# Nanobody variants against a DUF1902 protein

The target is a DUF1902 domain-containing protein from Rhizobiaceae.

Target sequence: MAIYKKVSHRHIRKETDLVVTLIEGLGGPCAFLTDPAQGRDTIPIPVEEALAGAEQVIAGAPAPRELVVVDEEDLWDERWGTLTPDPERTIR

Starting nanobody, numbered sequentially along the chain: QVQLVESGGGLVQPGGSLRLSCAASGRGFVGYIINWVRQPPGKGLEWVSGITPYGTTTTYADSVEGRFTIIRDNDKKMVYLQMTSLKTEDTAVYYCARTLPIHEKFDYEGQGTQVTVSS

Here is the predicted structure of the unmutated complex.
């Protein structure tokens, strides 16, 4: 059972976060995977691939990184795991 | 159900500058690629520029590269197009639009903003 942290785009930590941002696609939700520290985005990819890609980057990283999820449109599906708002990073 | 509203157009002389604004309301702005597209008189839509969700990559049509800059402010839900060295061929109605994944279609609903470059 995977647990993921929901944050507001305003509270992204540019130095350490890997950001999975959910968007609506024509075939259902998809996501960008963004690495702000590297200045890189994917194209829109399946949400599960974005989550797995972020975990792979974290596993190989020389210093700790954190996977966070931005879900402005409430697109999260429980089949991907549990999405839990971070109380310090989801307000305003 | 995002709504994108364009403003900032006007009449300018060749070589002049303008900044267009795109104000987003509703949900569905953050996370999307936002584009400027334009429709010259009597012609179809022409893609101008695009910006990724957090601004890490910007892209431009060859005809505007070096003269136009796309900028995004997610906190204010705004996208801008800074235009310089304007030419008569830049005359068009300008729209901002999301890229809809899978079909590469532009999703726009606004009235656009008219830019007229004329001596």
């Amino acid at each position: 059972m995977a647990i993921y942290k929901k944050v507001s785009h305003r509270h992204i930590r540019k130095e350490t976060d890997l950001v999975v941002t959910l968007i609506e696609g024509l075939g259902g939700p998809c996501a960008f995977l963004t690495d702000p520290a590297q200045g890189r985005d994917t194209i829109p990819i399946p949400v599960e691939e974005a989550l797995a890609g972020a975990e792979q980057v974290i596993a190989g990283a020389p210093a700790p990184r954190e996977l966070v999820v931005v879900d402005e449109e409430d697109l999260w599906d429980e089949r991907w795991g549990t999405l839990t708002p971070d109380p310090e990073r989801t307000i305003r | 159900q995002v709504q994108l509203v364009e403003s900032g157009g006007g009449l300018v002389q060749p070589g002049g500058s303008l900044r267009l604004s795109c104000a987003a309301s509703g949900r569905g702005f953050v996370g999307y690629i936002i584009n400027w597209v334009r429709q010259p008189p009597g012609k179809g839509l022409e893609w101008v520029s695009g910006i990724t969700p957090y601004g890490t990559t910007t892209t431009y049509a060859d005809s505007v590269e070096g003269r136009f800059t796309i900028i995004r402010d997610n906190d204010k839900k705004m996208v801008y197009l800074q235009m310089t060295s304007l030419k008569t061929e830049d005359t068009a109605v300008y729209y901002c639009a999301r890229t809809l994944p899978i079909h590469e279609k532009f999703d726009y609903e606004g009235q656009g903003t008219q830019v007229t470059v004329s001596s």

All structures and binding effects described here are computed predictions, not measurements.

## Trial 1: H103Y

The binder's His103, which rests against target Leu26, becomes tyrosine. The variant ranks worse, so the starting design remains the current lead. No reliable bound arrangement emerges, though a larger ring may be hard to fit beside this target loop.

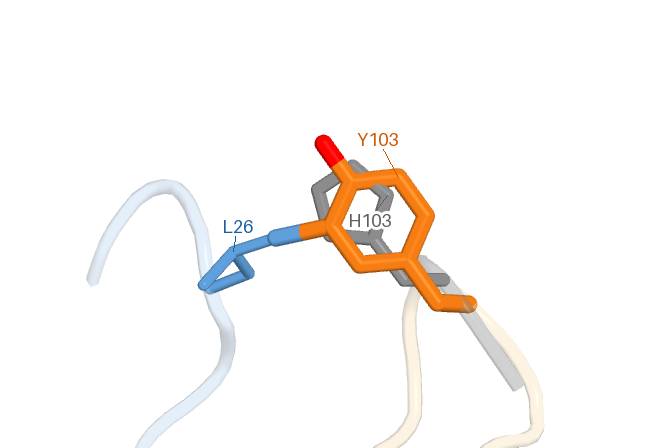
H103Y beside target Leu26, with the old side chain gray, the new one orange and the target blue. Only one of the repeated predictions is pictured each time, with dashes for its possible hydrogen bonds; the discussion ignores those that don't recur across predictions.

## Trial 2: Y32R and I102N

Binder Tyr32 lies against target Ile23 and Glu73, hydrogen-bonding to Glu73 and the Glu24 backbone, while binder Ile102 touches target Leu26. Swapping them for arginine and asparagine gives a predicted loss. The new contacts are uncertain. Both swaps give up hydrophobic surface, but neither can be blamed individually.

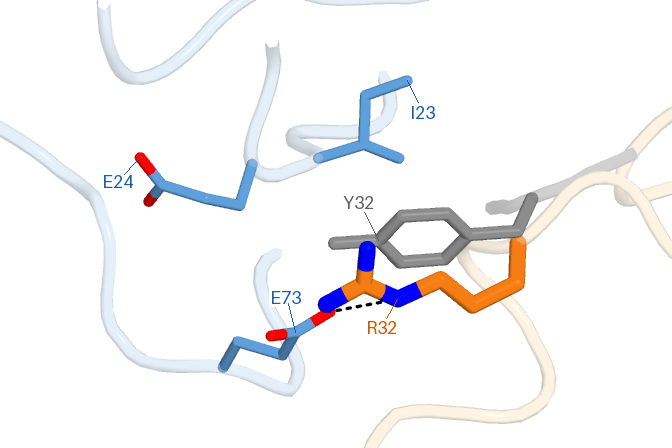
Y32R with target Ile23, Glu24 and Glu73.

## Trial 3: I102G

Glycine removes the side chain that binder Ile102 sets against target Leu26. The predicted effect is neutral, and the swap is not kept. Gly102 only grazes Leu26, but binder Pro101 gains a backbone-to-backbone hydrogen bond with that residue, perhaps offsetting the lost packing.

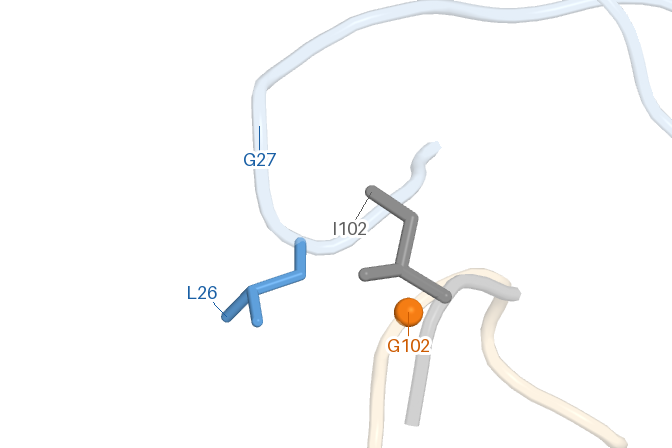
I102G with target Leu26 and Gly27.

## Trial 4: G26R and V30P

Arginine replaces binder Gly26, which brushes target Glu72. Proline replaces binder Val30, which contacts target His9 and Glu72 and hydrogen-bonds to Glu72 through its backbone. The pair ranks far worse, and the binder cannot be placed with confidence. Proline has no backbone NH to donate, a plausible cause, although the bulky arginine could also contribute.

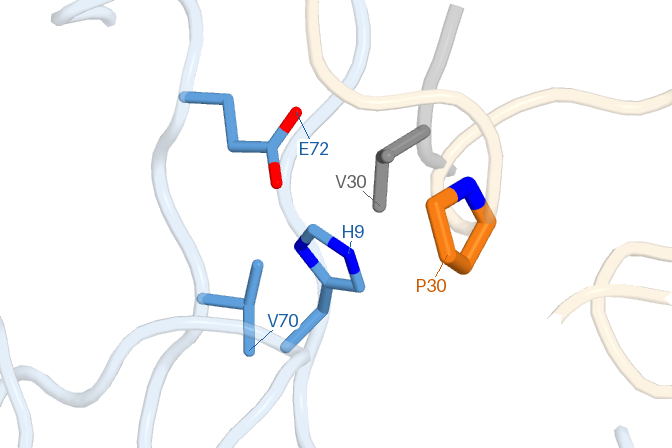
V30P with target His9, Val70 and Glu72.

## Trial 5: G28L

Binder Gly28, in light contact with target Glu72 and Glu73, becomes leucine. The predicted loss is large. Without a dependable model of the complex, the reason is tentative: this position may need glycine's small size or backbone freedom to sit beside the target's acidic loop.

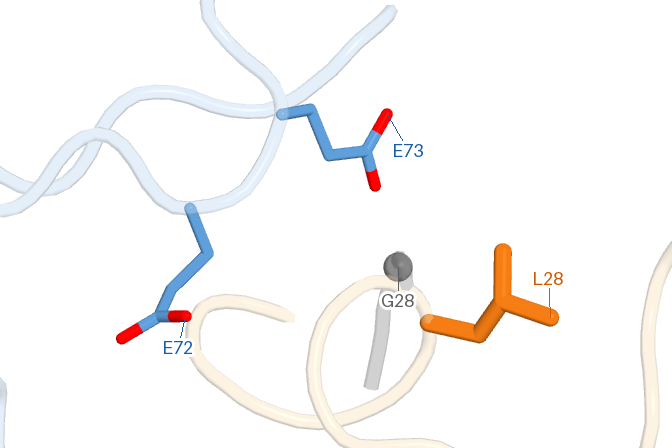
G28L with target Glu72 and Glu73.

## Trial 6: R98H

This swap puts histidine in place of binder Arg98, which only just reaches target Glu73. The predicted effect is negative, and the binding geometry is unresolved. Such a faint contact explains little, though losing positive charge near an acidic patch could matter.

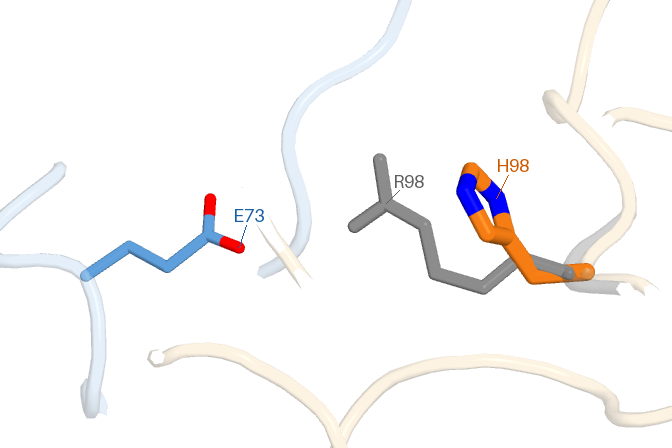
R98H with target Glu73.

## Trial 7: V30T

Binder Val30, seated against target His9 and Glu72, changes to threonine. The design ranks worse and yields no trustworthy placement. Threonine has nearly the shape of valine, with a hydroxyl in place of a methyl, so the position seems to prefer a nonpolar side chain.

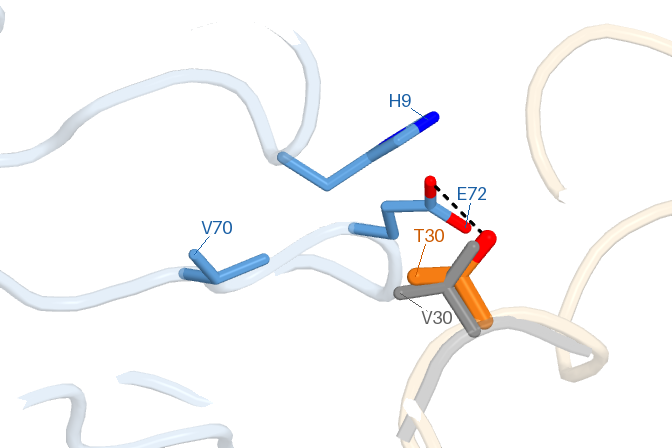
V30T with target His9, Val70 and Glu72.

## Trial 8: G28D and F29H

Binder Gly28 and Phe29 both skim target Glu72, and Gly28 also skims Glu73. Changing them to aspartate and histidine brings a predicted loss. How this variant docks is unclear. Aspartate may repel the glutamates, or losing phenylalanine may unsettle the binder's loop; the trial cannot separate these effects.

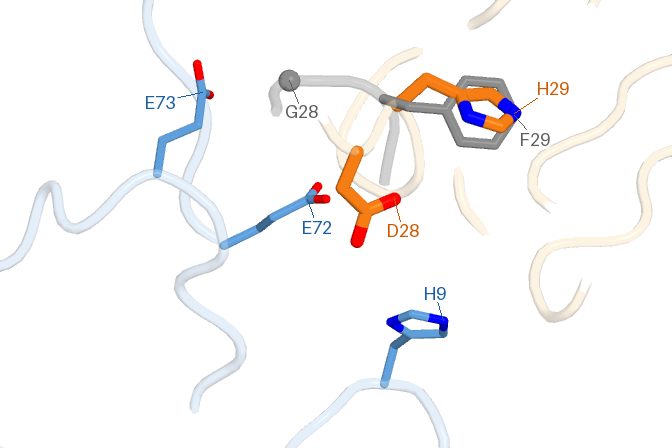
G28D and F29H laid onto the earlier design's pose, with target His9, Glu72 and Glu73.

## Trial 9: L100I

Binder Leu100, which has no consistent contact with the target, becomes isoleucine. The variant ranks better and becomes the current lead. Ile100 settles against target Gly25 and Leu26, and the backbone of binder Pro101 gains a hydrogen bond to that of Leu26. Since size and hydrophobicity hardly change, branching closer to the backbone probably fits this target loop better.

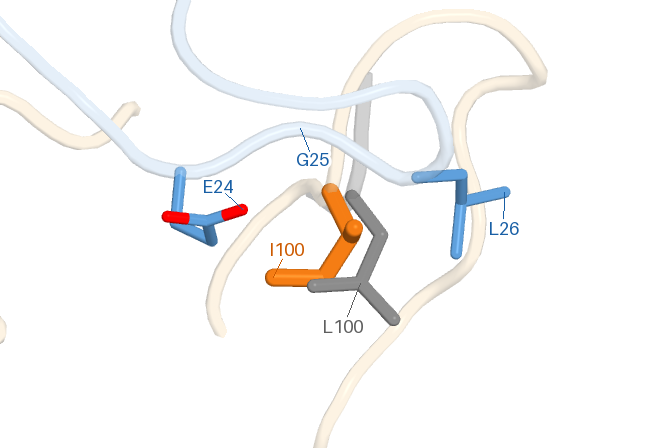
L100I with target Glu24, Gly25 and Leu26.

## Trial 10: I102G

The glycine swap returns, now alongside Ile100, where binder Ile102 makes only glancing contact with target Leu26. The result is a predicted gain, and the swap is carried forward. Gly102 also makes little contact, and binder Ile100 loses its packing against Leu26, so the contacts do not explain the gain. Glycine may ease the loop's shape. Its neutral result in trial 3 suggests that the benefit depends on position 100.

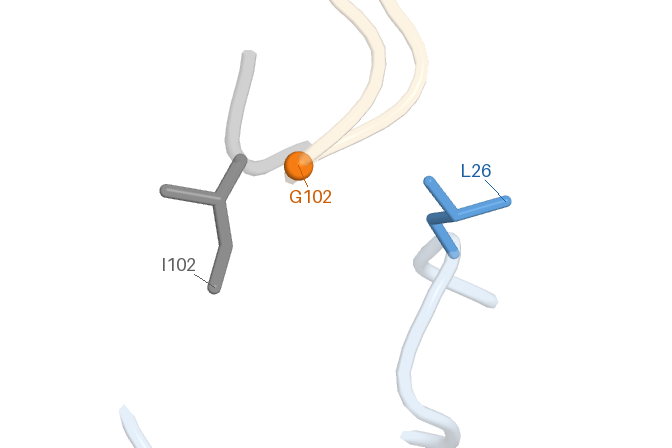
I102G with target Leu26.

## Trial 11: V30H and P53F

Histidine replaces binder Val30, which touches target His9 and Glu72, and phenylalanine replaces binder Pro53, which leans on target Phe32. The predicted effect is strongly negative.

His30 keeps valine's contacts and adds a hydrogen bond to His9, Phe53 reaches both His9 and Phe32, and the binder's Gly28 backbone bonds to Glu72. However, binder Tyr54 loses its hydrogen bond to target Thr21, and binder Asp75 loses its packing and backbone bond with target Arg10. Either larger ring, or both, may shift the binder, adding local contacts at the expense of others.

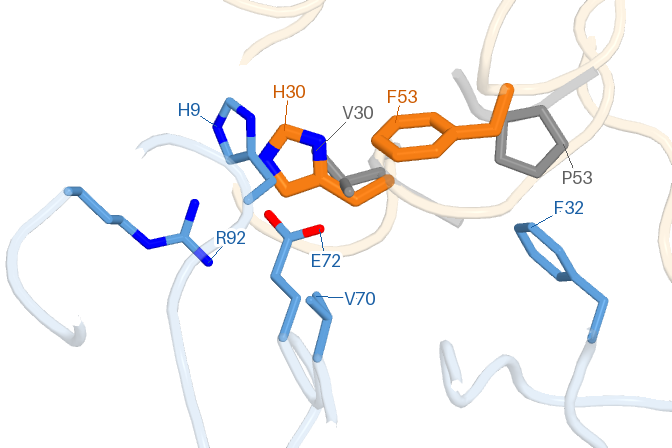
V30H and P53F with target His9, Phe32, Val70, Glu72 and Arg92.

## Trial 12: Y54F

Binder Tyr54 nestles among target Ile12, Val19, Thr21 and Thr34 and hydrogen-bonds to Thr21. Phenylalanine, which lacks only the hydroxyl, ranks worse than the current lead. The ring still meets Val19 and Thr34 but loses Ile12 and Thr21. The hydroxyl likely anchors it across this partly nonpolar, partly polar surface.

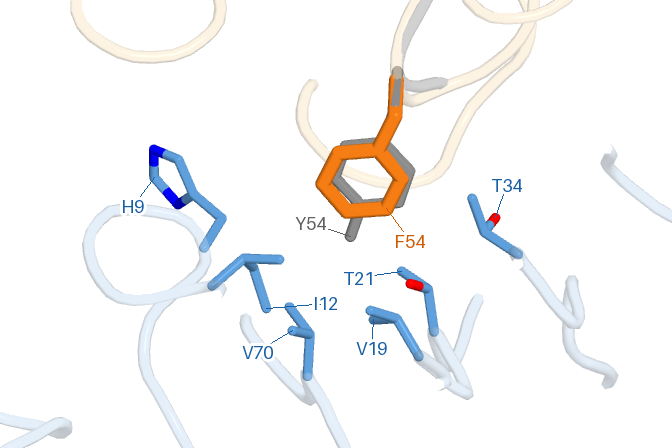
Y54F with target residues including Ile12, Val19, Thr21 and Thr34.

## Trial 13: H103G

Binder His103, by now in only marginal contact with target Leu26, becomes glycine. The ranking is essentially unchanged, and the current lead keeps histidine. Gly103 is just as peripheral, while binder Ile100 regains its packing against Leu26. Together with trial 1, this suggests that the position tolerates losing its ring better than enlarging it.

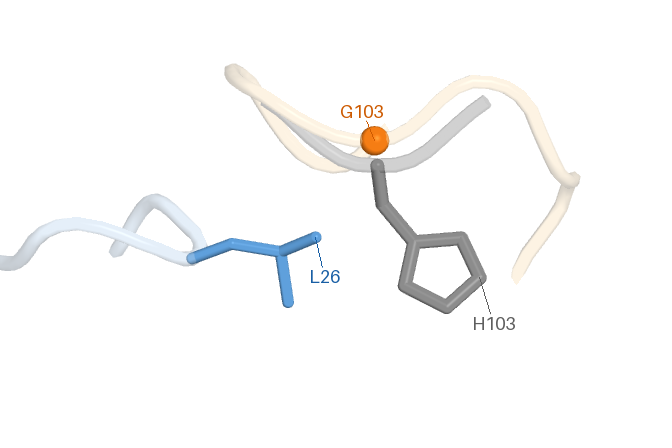
H103G with target Leu26.

## Trial 14: G31S and T56I

Serine replaces binder Gly31, which lightly touches target Thr21, Ile23 and Phe32. Isoleucine replaces binder Thr56, which sits against target Gly39 and hydrogen-bonds to Asp41. The predicted effect is positive, and both swaps join the current lead.

Ile56 spreads over target Thr34, Gly39, Arg40 and Asp41, and binder Thr57 now supplies a hydrogen bond to Asp41. Ser31 adds faint contacts with target Leu22, Val70 and Glu72. Broader packing that leaves Asp41 with polar partners is a plausible explanation, but neither swap is tested alone.

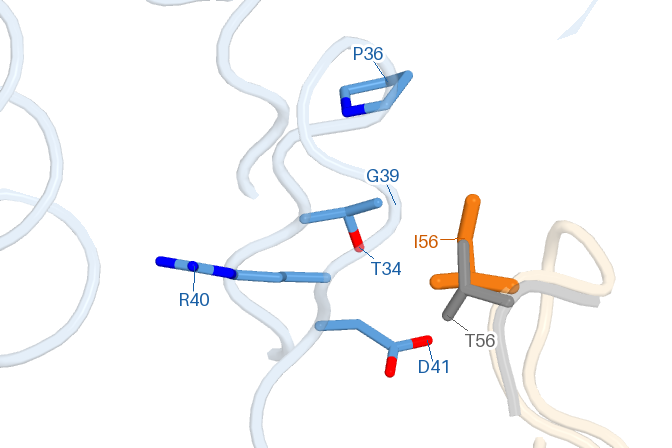
T56I with target Thr34, Pro36, Gly39, Arg40 and Asp41.

## Trial 15: P101I

Binder Pro101 fits against target Ile23, Gly25, Cys30 and Pro44 and shares a backbone hydrogen bond with Leu26. Swapping it for isoleucine produces a predicted loss.

Ile101 retains those contacts, binder Ser31 gains a hydrogen bond to the target's Leu22 backbone, and binder Ile100 meets Leu26 again. Binder Tyr32, however, loses its bond to the target's Glu24 backbone and its packing against Glu73. The cost may lie in that disturbance or in giving up proline's rigidity.

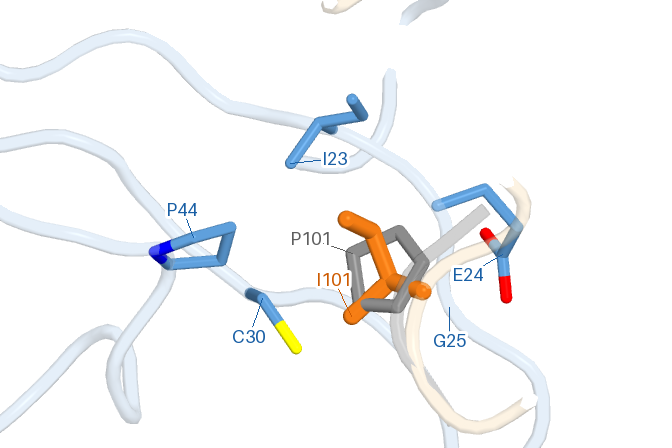
P101I with target Ile23, Glu24, Gly25, Cys30 and Pro44.

## Trial 16: R27H and T57N

Binder Arg27 forms a salt bridge with target Asp74 and a hydrogen bond to the Glu72 backbone, while binder Thr57 bonds to target Asp41. With histidine and asparagine in their places, the design ranks worse. Asn57 preserves the Asp41 bond, whereas the shorter, mostly uncharged His27 merely brushes Glu72. That points toward the loss of arginine, though the swaps are not separated.

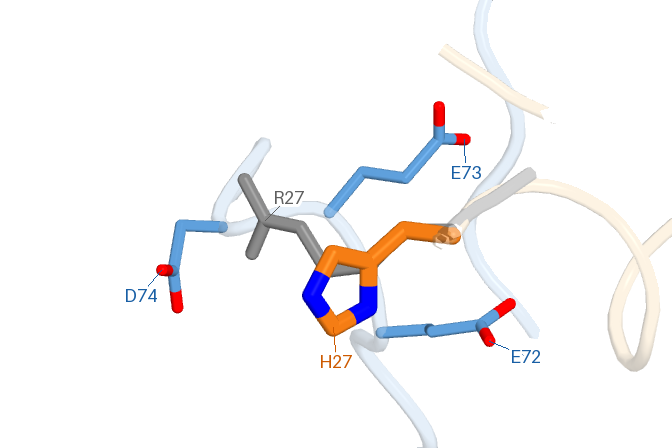
R27H with target Glu72, Glu73 and Asp74.

## Trial 17: I56V and P101I

Valine shortens binder Ile56, which covers target Thr34, Gly39, Arg40 and Asp41. Isoleucine again replaces binder Pro101 against target Ile23, Gly25, Cys30 and Pro44. A large predicted loss follows.

Val56 no longer reaches Thr34, while Ile101 keeps proline's contacts and binder Ile100 picks up target Leu26. The drop exceeds that for P101I alone, suggesting that isoleucine's reach at position 56 matters. Binder Tyr32 holds its contacts here, so lost rigidity may be the more general cost at position 101.

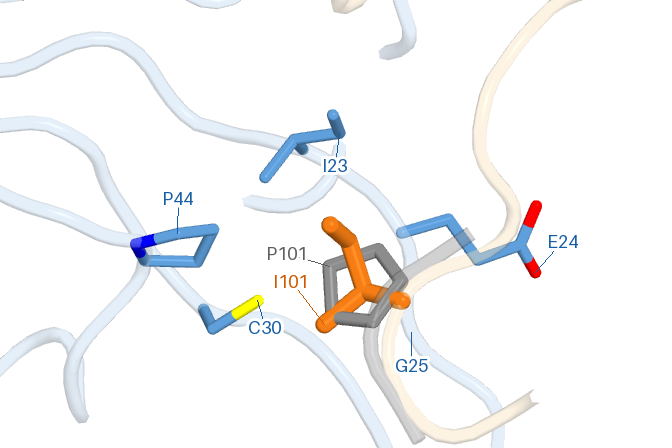
P101I, from the paired swap, with target Ile23, Glu24, Gly25, Cys30 and Pro44.

## Trial 18: P101S

Serine takes the place of binder Pro101 on the patch formed by target Ile23, Gly25, Cys30 and Pro44. The variant ranks far worse. Ser101 keeps only Gly25 and loses the backbone bond to target Leu26. Added packing by binder Ile56 against target Pro36, and by binder Ile100 against Leu26, does not compensate. Serine probably sacrifices both proline's rigidity and the nonpolar coverage that isoleucine preserves.

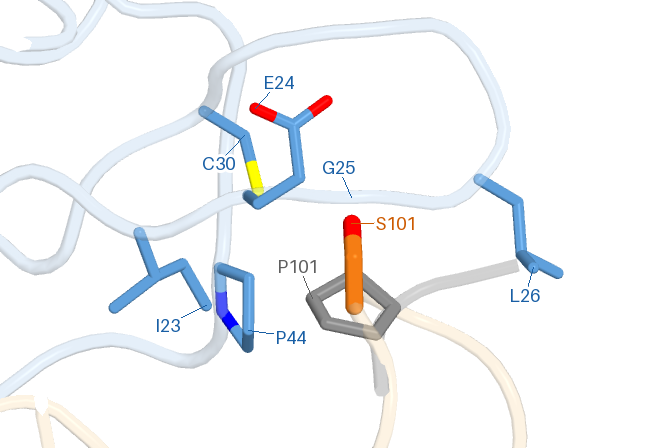
P101S with target Ile23, Glu24, Gly25, Leu26, Cys30 and Pro44.

## Final design: G31S, T56I, L100I and I102G

The lead from trial 14 is the best overall. It ranks far better than the start, and its interface is predicted with confidence.

Final sequence: QVQLVESGGGLVQPGGSLRLSCAASGRGFVSYIINWVRQPPGKGLEWVSGITPYGITTTYADSVEGRFTIIRDNDKKMVYLQMTSLKTEDTAVYYCARTIPGHEKFDYEGQGTQVTVSS

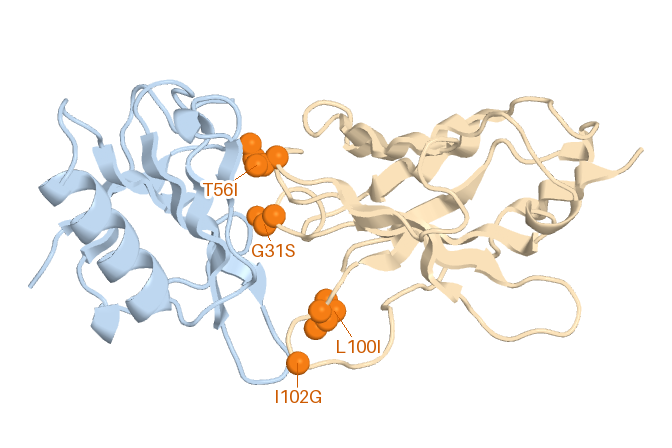
The final complex, with the target pale blue, the binder pale orange and side chains that differ from the start as orange spheres.

## What this target wants from a binder

The predictions favor closely fitted nonpolar side chains. Binder Pro101 covers the patch around target Ile23, Cys30 and Pro44, binder Ile100 meets target Gly25, and binder Ile56, introduced together with Ser31, reaches target Thr34 and the Gly39 to Asp41 stretch. Binder Val30 suits target His9 and Glu72, while binder Ile33 and Pro53 rest against target Phe32.

They also favor specific polar partners, most clearly the hydroxyl of binder Tyr54 for target Thr21. In the final model, binder Tyr32 and Arg27 engage the acidic Glu72 to Asp74 loop, binder Thr52 and Thr57 bond to target Asp41, and binder Asp75 pairs with target Arg10, though none of these is swapped alone. Glycine is preferred at binder position 102 once Ile100 is present, and tolerated at 103.

The predictions argue against bulk at binder positions 28 and 103, a polar residue at 30, histidine in place of Arg98, and replacing Pro101, especially with a small polar side chain. They also disfavor adding contacts at the expense of established hydrogen bonds elsewhere in the interface.